Student: The target is a lipoprotein-like protein from Synechococcus elongatus: MKQFIFASSAAIALLTPTSALASEVWATVYHSSYHNGRTASGERFNYYGYTAASARYPMGTQLQVSRGGRSVTVRVNDRCNCDLDLAYGAMRDLGGHSNWSGPVRVRVLR

The starting binder is a nanobody: EVQLVESGGGLVQPGGSLTLSCAASGSTRRFYSAAWYRQAPGKKRELVAGINNSGTPYYMDSVKGRFTISRDNAKNSVYLQMNSLRAEDTAVYYCAAIFWGLGRKQYWGQGTLVTVSS

Structure prediction before any mutation:
């Protein structure tokens, strides 16, 4: 008995208006000296993890962050007087270095 | 405490030019990085252009080729040259900056209005 694979025609949904919910913000990277420090959430900061500080996005928010054709998912677990301050693990996966600052595209996931 | 003051906004016709300035006062600290944001009525604030600590400029697609960001460390100032202005560039423009030695705090100016209209 042969299995039939249905081709998904839902590819059009991937072209729908991500720009309506996405924002460009100036991002920075935590200094490594913050590693194992406490965050505003009470969690310990993992420099090599996938978290962010923000004044713009609520605590616990999950964000898709994109740069240069790459993306990562981060969770807001800390505060700053800033739009977005990323753990190095997240910035590394975006192709940035530990002192990088510049624009990233942010889409709120949850 | 550091204060950022924007200036240079105003009314201009389509196709015209304006230069926005952002001056830092209240500190001798140099800019680490700076960015211009804008907010049109009823819209979210959006990034327009930025300049990093190495002096590398970044532009959003909507302004690339028309706007130029620059910095003058001696005057502790950041500029946005806006050419070929369009009606959709009408917004309040905000300077945002991070300074050496003041942590990762982003400072914001009060904004300057740019109106592009016939």
């Amino acid at each position: 008995m042969k299995q039939f694979i249905f081709a998904s025609s839902a590819a059009i949904a991937l072209l729908t208006p991500t720009s309506a919910l996405a924002s460009e913000v100036w991002a920075t990277v935590y200094h490594s000296s913050y590693h194992n420090g406490r965050t505003a959430s009470g969690e310990r900061f993992n420099y090599y993890g996938y978290t962010a500080a923000s004044a713009r996005y609520p605590m616990g928010t999950q964000l898709q962050v994109s740069r240069g054709g790459r993306s990562v998912t981060v969770r807001v677990n800390d505060r700053c007087n800033c739009d977005l301050d990323l753990a190095y693990g997240a910035m590394r996966d975006l192709g940035g270095h530990s002192n990088w600052s510049g624009p990233v595209r942010v889409r709120v996931l949850r | 405490e550091v204060q950022l003051v924007e200036s240079g906004g105003g009314l201009v016709q389509p196709g015209g030019s304006l230069t926005l300035s952002c001056a830092a006062s209240g500190s001798t600290r140099r800019f680490y990085s700076a960015a211009w944001y804008r907010q049109a009525p009823g819209k979210k604030r959006e990034l327009v252009a930025g300049i990093n600590n190495s002096g590398t400029p970044y532009y959003m697609d909507s302004v690339k080729g028309r706007f130029t960001i620059s910095r003058d460390n001696a005057k502790n100032s950041v500029y946005l040259q806006m050419n070929s202005l369009r009606a959709e560039d009408t917004a309040v423009y905000y300077c945002a900056a991070i300074f050496w030695g003041l942590g990762r705090k982003q400072y914001w100016g009060q904004g300057t209005l740019v109106t592009v209209s016939s």

Where do they meet?

Tutor: Numbering each chain sequentially, binder Ser33, Ala35, Asn52 and Tyr58 surround target Trp26. Framework residues Tyr37 and Arg45 engage target Asp83, and the CDR3 loop runs beside target Asn81 and Cys82. Nothing here is measured in a lab: structures and outcomes are all computed.

Student: What does Q106F do? Gln106 lies against target Cys82 and hydrogen-bonds to Asn81 and Asp83.

Tutor: Predicted affinity increases, and the swap is kept. Phe106 loses the bond to target Asp83 but adds packing against Trp26 and Asn81, probably burying more nonpolar surface.

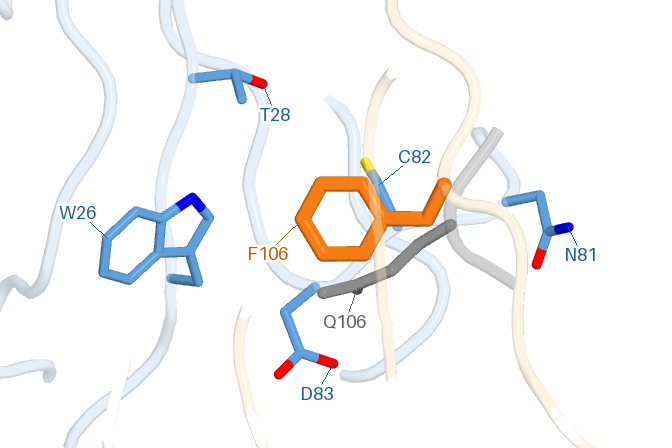
Q106F, with the old side chain gray and the new orange, near target Trp26, Asn81 and Cys82 in blue. Throughout, dashed lines are the polar contacts of just the one model drawn; a bond that most other predictions lack is treated as absent in the text.

Student: And adding A34I/W100G/L102Y? Ala34 grazes target Trp26, while the other two lack stable contacts.

Tutor: This is predicted to strengthen binding and becomes the best design so far, on which further candidates build. Tyr102 meets target His31, a plausible ring-to-ring gain, though no single swap can take the credit.

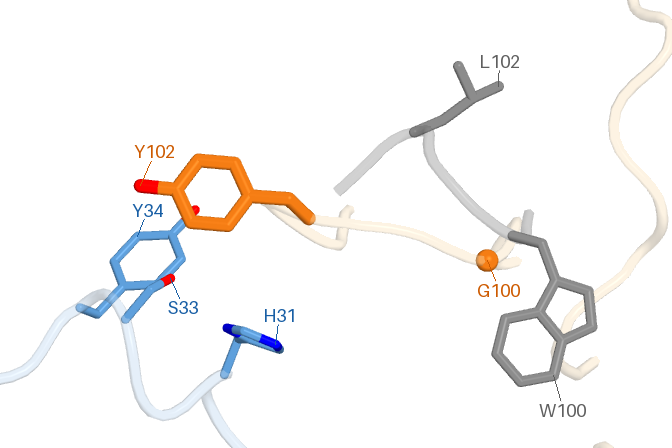
L102Y and W100G near target His31 and Tyr34, with the old binder overlaid on the new pose.

Student: What about S33N/F106Y? Binder Ser33 hydrogen-bonds to target Trp26 and Ser101; Phe106 contacts target Trp26 and Asn81 through Asp83.

Tutor: Predicted affinity decreases sharply. Asn33 loses the hydrogen bond to target Trp26, and Tyr106 trades packing there for bonds to the target backbone. Either larger side chain may fit poorly.

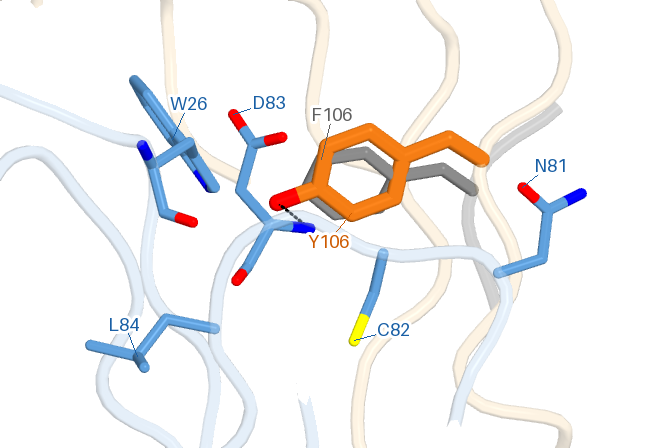
F106Y near target Trp26, Cys82 and Asp83.

Student: Y32Q/S33F/I51F? Tyr32 bonds to target Asn99's backbone, Ser33 to target Trp26 and Ser101, and Ile51 brushes that tryptophan.

Tutor: This is predicted to weaken binding greatly, and no reliable pose emerges. Crowding by Phe33 is one possible cause.

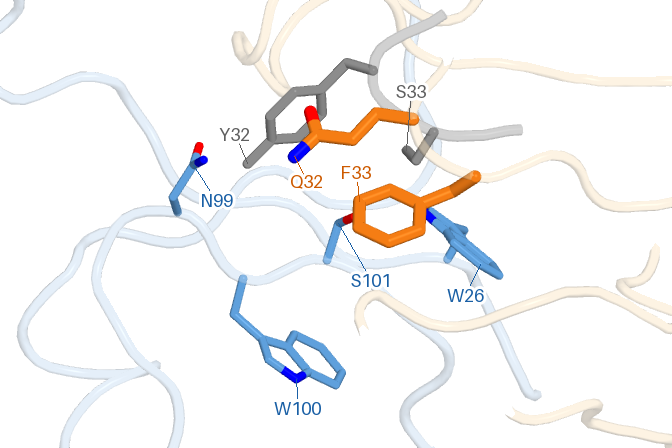
S33F and Y32Q near target Trp26, Asn99 and Ser101.

Student: How does S33P/I34A/Y102L fare? It replaces binder Ser33 and Ile34, both beside target Trp26, and Tyr102 against target His31.

Tutor: Predicted affinity falls steeply. Pro33 touches target Trp26 and Ser101 without hydrogen bonds, and contacts with target His31 and Asn99 disappear. Proline's rigidity may compound the cost of undoing two earlier swaps.

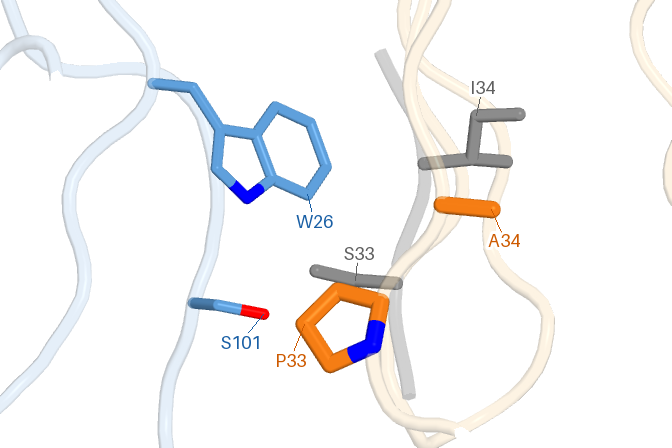
S33P and I34A near target Trp26 and Ser101.

Student: And A35F/I98L/K105H? Ala35 rests on target Trp26, Ile98 skims target Trp26 and Thr28, and Lys105 grazes target Asn81.

Tutor: The candidate is predicted to diminish binding. Phe35 meets target Trp26 and Leu98 meets target Thr28, but the tryptophan loses binder Ser33's hydrogen bond and Tyr58's packing. Phe35 may displace these neighbors.

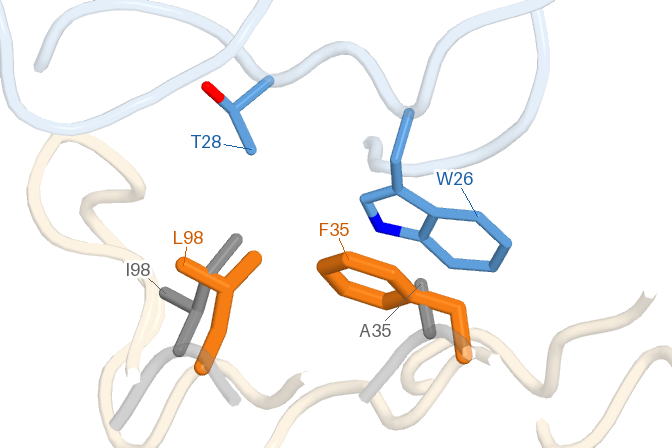
I98L and A35F near target Trp26 and Thr28.

Student: What about N52V? Asn52 lightly touches target Trp26 and Ser101.

Tutor: Predicted affinity drops sharply, with no dependable pose. Such light contacts don't explain it; the polar amide may support CDR2's shape.

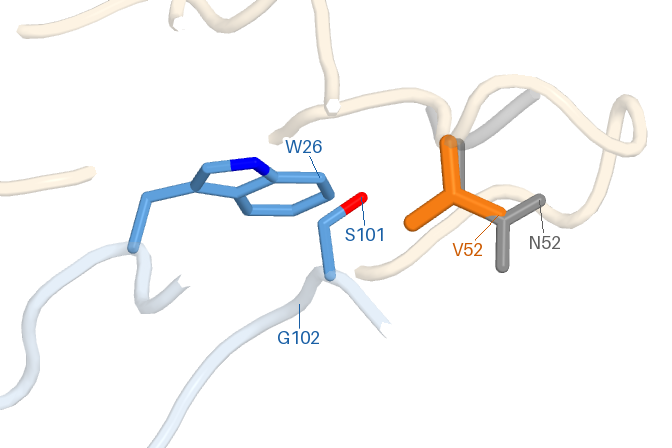
N52V overlaid on the earlier pose, near target Trp26 and Ser101.

Student: A35Y/Y58L/F106Q? All three old residues contact target Trp26, and Tyr58 also reaches target Trp100, Gly102 and Pro103.

Tutor: Binding is predicted to weaken greatly, and the binder's placement is uncertain. Removing two rings while enlarging position 35 probably spoils the fit around target Trp26.

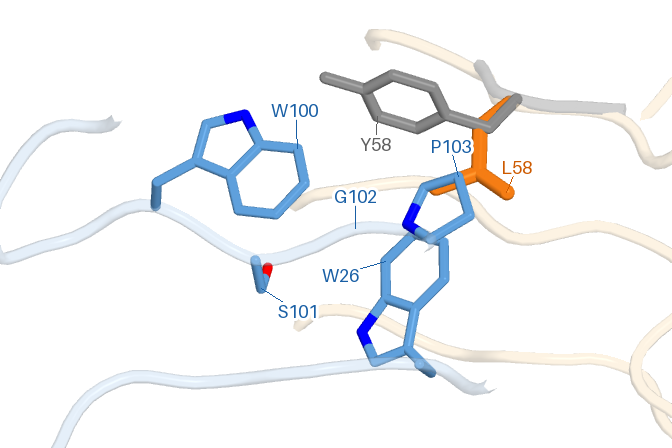
Y58L overlaid on the earlier pose, near target Trp26, Trp100 and Pro103.

Student: What does S33P do alone, given the serine's bonds to target Trp26 and Ser101?

Tutor: Predicted affinity decreases, though less than with I34A/Y102L included. Pro33 still touches target Trp26, but both bonds go, as do those from binder Tyr32 and Tyr37 to the target backbone. Proline may distort the binder's backbone here.

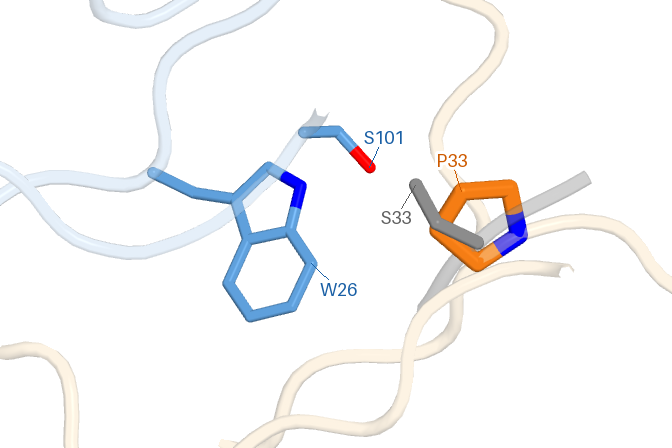
S33P near target Trp26 and Ser101.

Student: And G50D/F106Y? Gly50 just reaches target Trp26, while Phe106 lies against it and target Cys82 and Asp83.

Tutor: This is predicted to diminish binding severely. The pose changes: Asp50 forms a salt bridge with target Arg79, and Tyr106 meets target Ala40. A charge beside the tryptophan, or the added hydroxyl at 106, may disfavor the original arrangement.

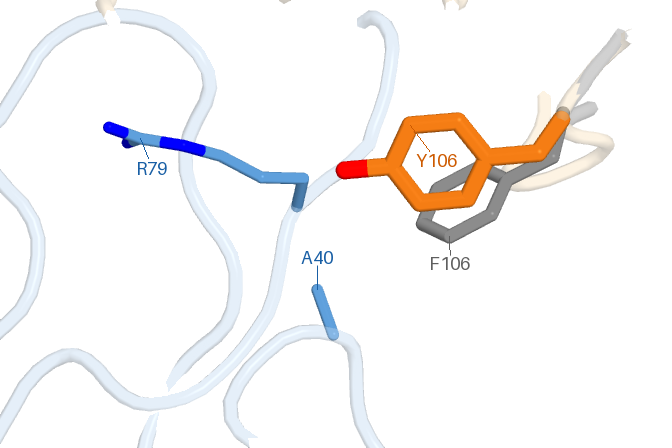
F106Y near target Ala40 and Arg79, with the old binder overlaid on the new pose.

Student: How about Y32H, where tyrosine bonds to target Asn99's backbone?

Tutor: Predicted affinity is essentially unchanged, so Tyr32 stays. His32 keeps that bond and adds another to the same residue, perhaps merely replacing a bond to water.

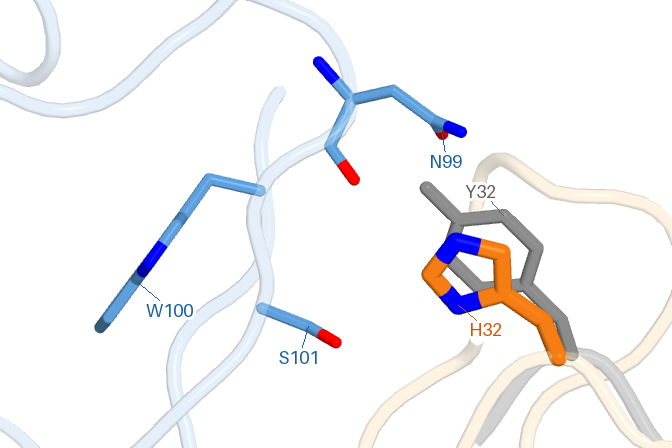
Y32H near target Asn99, Trp100 and Ser101.

Student: What does Y58F/R104L do? Tyr58 rests against target Trp26, Gly102 and Pro103 and hydrogen-bonds to target Trp100. Arg104 only skims target Tyr34.

Tutor: The pair is predicted to weaken binding. Phe58 keeps target Trp26 and Pro103 but loses Gly102 and the bond to Trp100, while Leu104 settles against target Tyr30 and Tyr34. That new packing may not make up for the missing hydroxyl or positive charge.

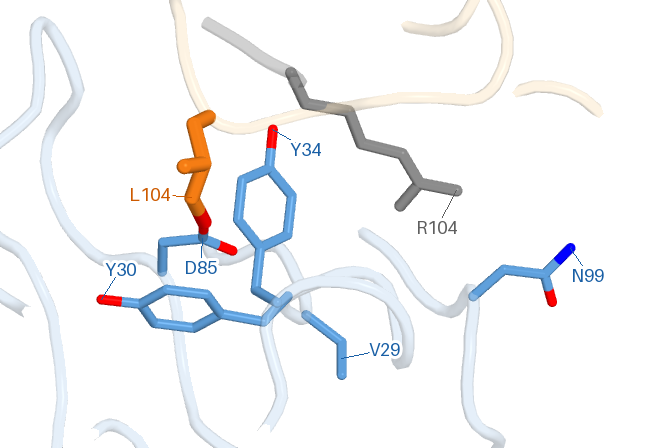
R104L near target Tyr30, Tyr34 and Asp85.

Student: I51R/K105R? The old residues brush target Trp26 and Asn81, respectively.

Tutor: Predicted binding holds steady, and neither swap is kept. Both arginines remain marginal to the interface, which may explain the tolerance.

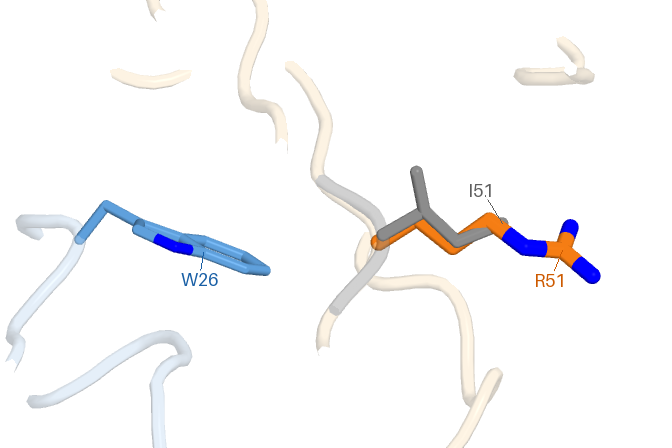
I51R near target Trp26.

Student: And Y32K/S33A? Between them, the tyrosine and serine hydrogen-bond to target Asn99, Trp26 and Ser101.

Tutor: Predicted affinity hardly moves, so the best design so far stands. All three bonds go: Lys32 merely grazes target Asn99, though Ala33 still sits against target Trp26. This suggests that a small, well-fitting residue at binder position 33 matters more than its hydrogen bonds.

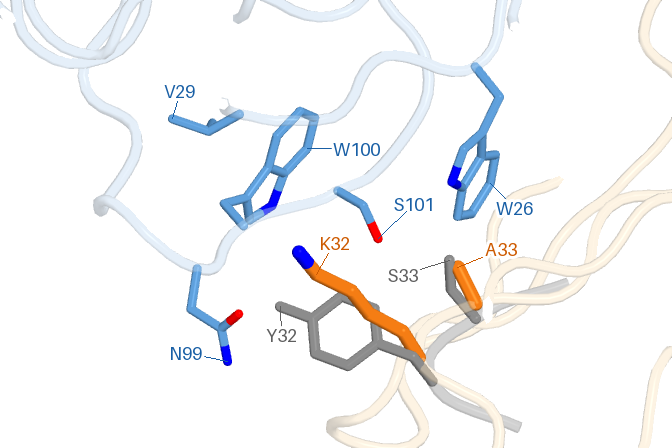
S33A and Y32K near target Trp26, Asn99 and Ser101.

Student: How does G50Y/I51M/F106H fare? Gly50 and Ile51 lie at the edge of target Trp26, and Phe106 spans that ring and target Asn81 through Asp83.

Tutor: Predicted affinity decreases steeply, leaving no trustworthy pose to inspect. Tyrosine may not fit in glycine's space, and the more polar histidine may suit position 106 poorly, but the swaps can't be separated.

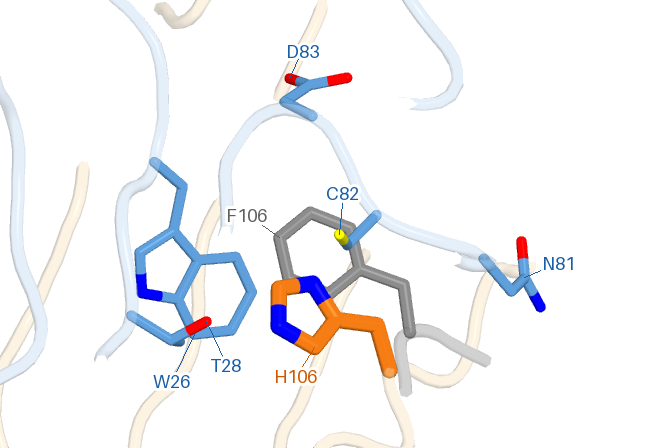
F106H near target Trp26, Asn81, Cys82 and Asp83.

Student: What about Y32K alone, replacing the tyrosine that bonds to target Asn99's backbone?

Tutor: Binding is predicted to stay about level, and the swap isn't carried forward. Lys32 makes only glancing contact with target Asn99, so that bond appears dispensable.

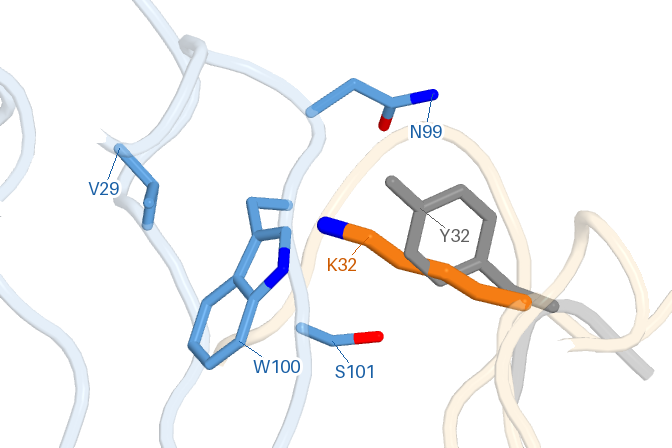
Y32K near target Val29, Asn99 and Trp100.

Student: And S33Y alone, where the serine meets target Trp26 and Ser101?

Tutor: It is predicted to diminish binding drastically, and the binder finds no settled position. Since alanine is tolerated here, the likely trouble is too little room for a ring beside target Trp26.

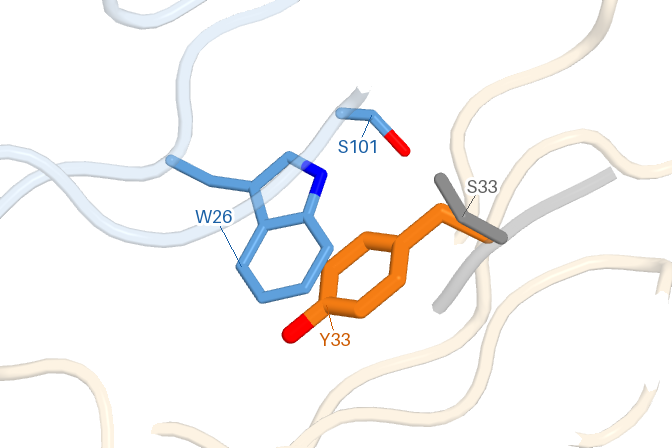
S33Y near target Trp26 and Ser101.

Student: What does T28I/I98F do? Binder Thr28 has no lasting contact, and Ile98 skims target Trp26 and the target's own Thr28.

Tutor: The pair is predicted to boost binding and is kept. Ile28 stays off the interface, while Phe98 presses against target Trp26. Binder Phe106 leaves that ring and loses one backbone bond to target Asn81, but gains packing with target Cys80, Asn81 and Asp85. The two phenylalanines may fill the site more fully, although neither swap is tested alone.

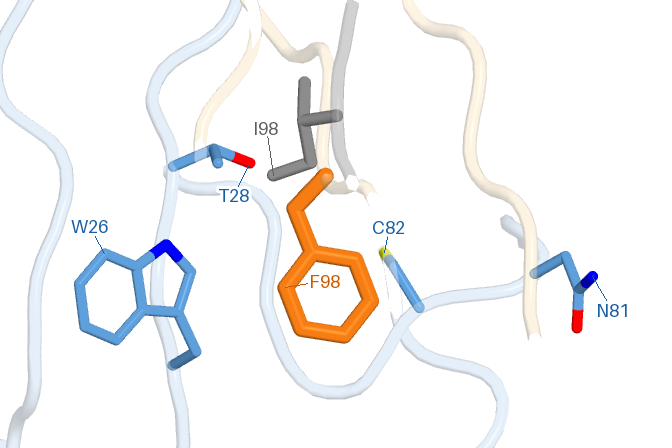
I98F near target Trp26, Thr28, Asn81 and Cys82.

Student: Which design is best overall?

Tutor: That candidate, carrying T28I/A34I/I98F/W100G/L102Y/Q106F, with predicted affinity far above the start's: EVQLVESGGGLVQPGGSLTLSCAASGSIRRFYSIAWYRQAPGKKRELVAGINNSGTPYYMDSVKGRFTISRDNAKNSVYLQMNSLRAEDTAVYYCAAFFGGYGRKFYWGQGTLVTVSS

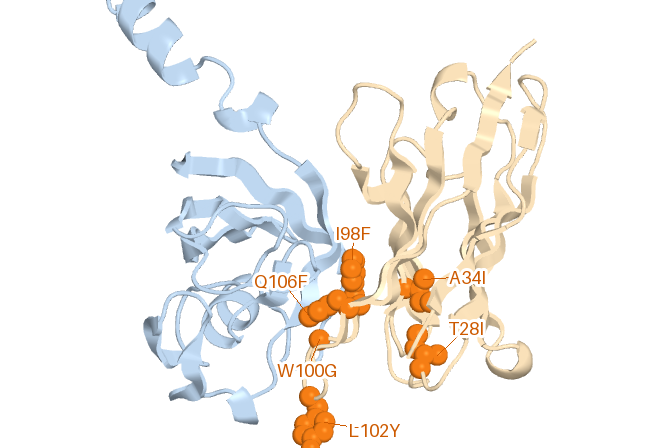
The final complex, with the target pale blue, the binder pale orange and side chains that differ from the start as orange spheres.

Student: So what does this target want from a binder?

Tutor: The predictions favor a close fit around target Trp26. On the binder, that means small residues at 33 and 35, ringed by Tyr37, Leu47, Tyr58 and Phe98. They also favor phenylalanine at 106 against target Cys80 through Cys82. In the best design, binder Tyr102 meets target His31, while Arg45 and Arg104 form salt bridges with target Asp83 and Asp85, respectively.

Binder position 32 tolerates histidine or lysine, and 51 and 105 accept arginine together. The predictions argue against bulk or proline at 33 and valine in place of Asn52. Less certainly, because those swaps come in groups, they disfavor rings at 35, bulk or charge at 50, replacing Tyr58, and polar rings at 106.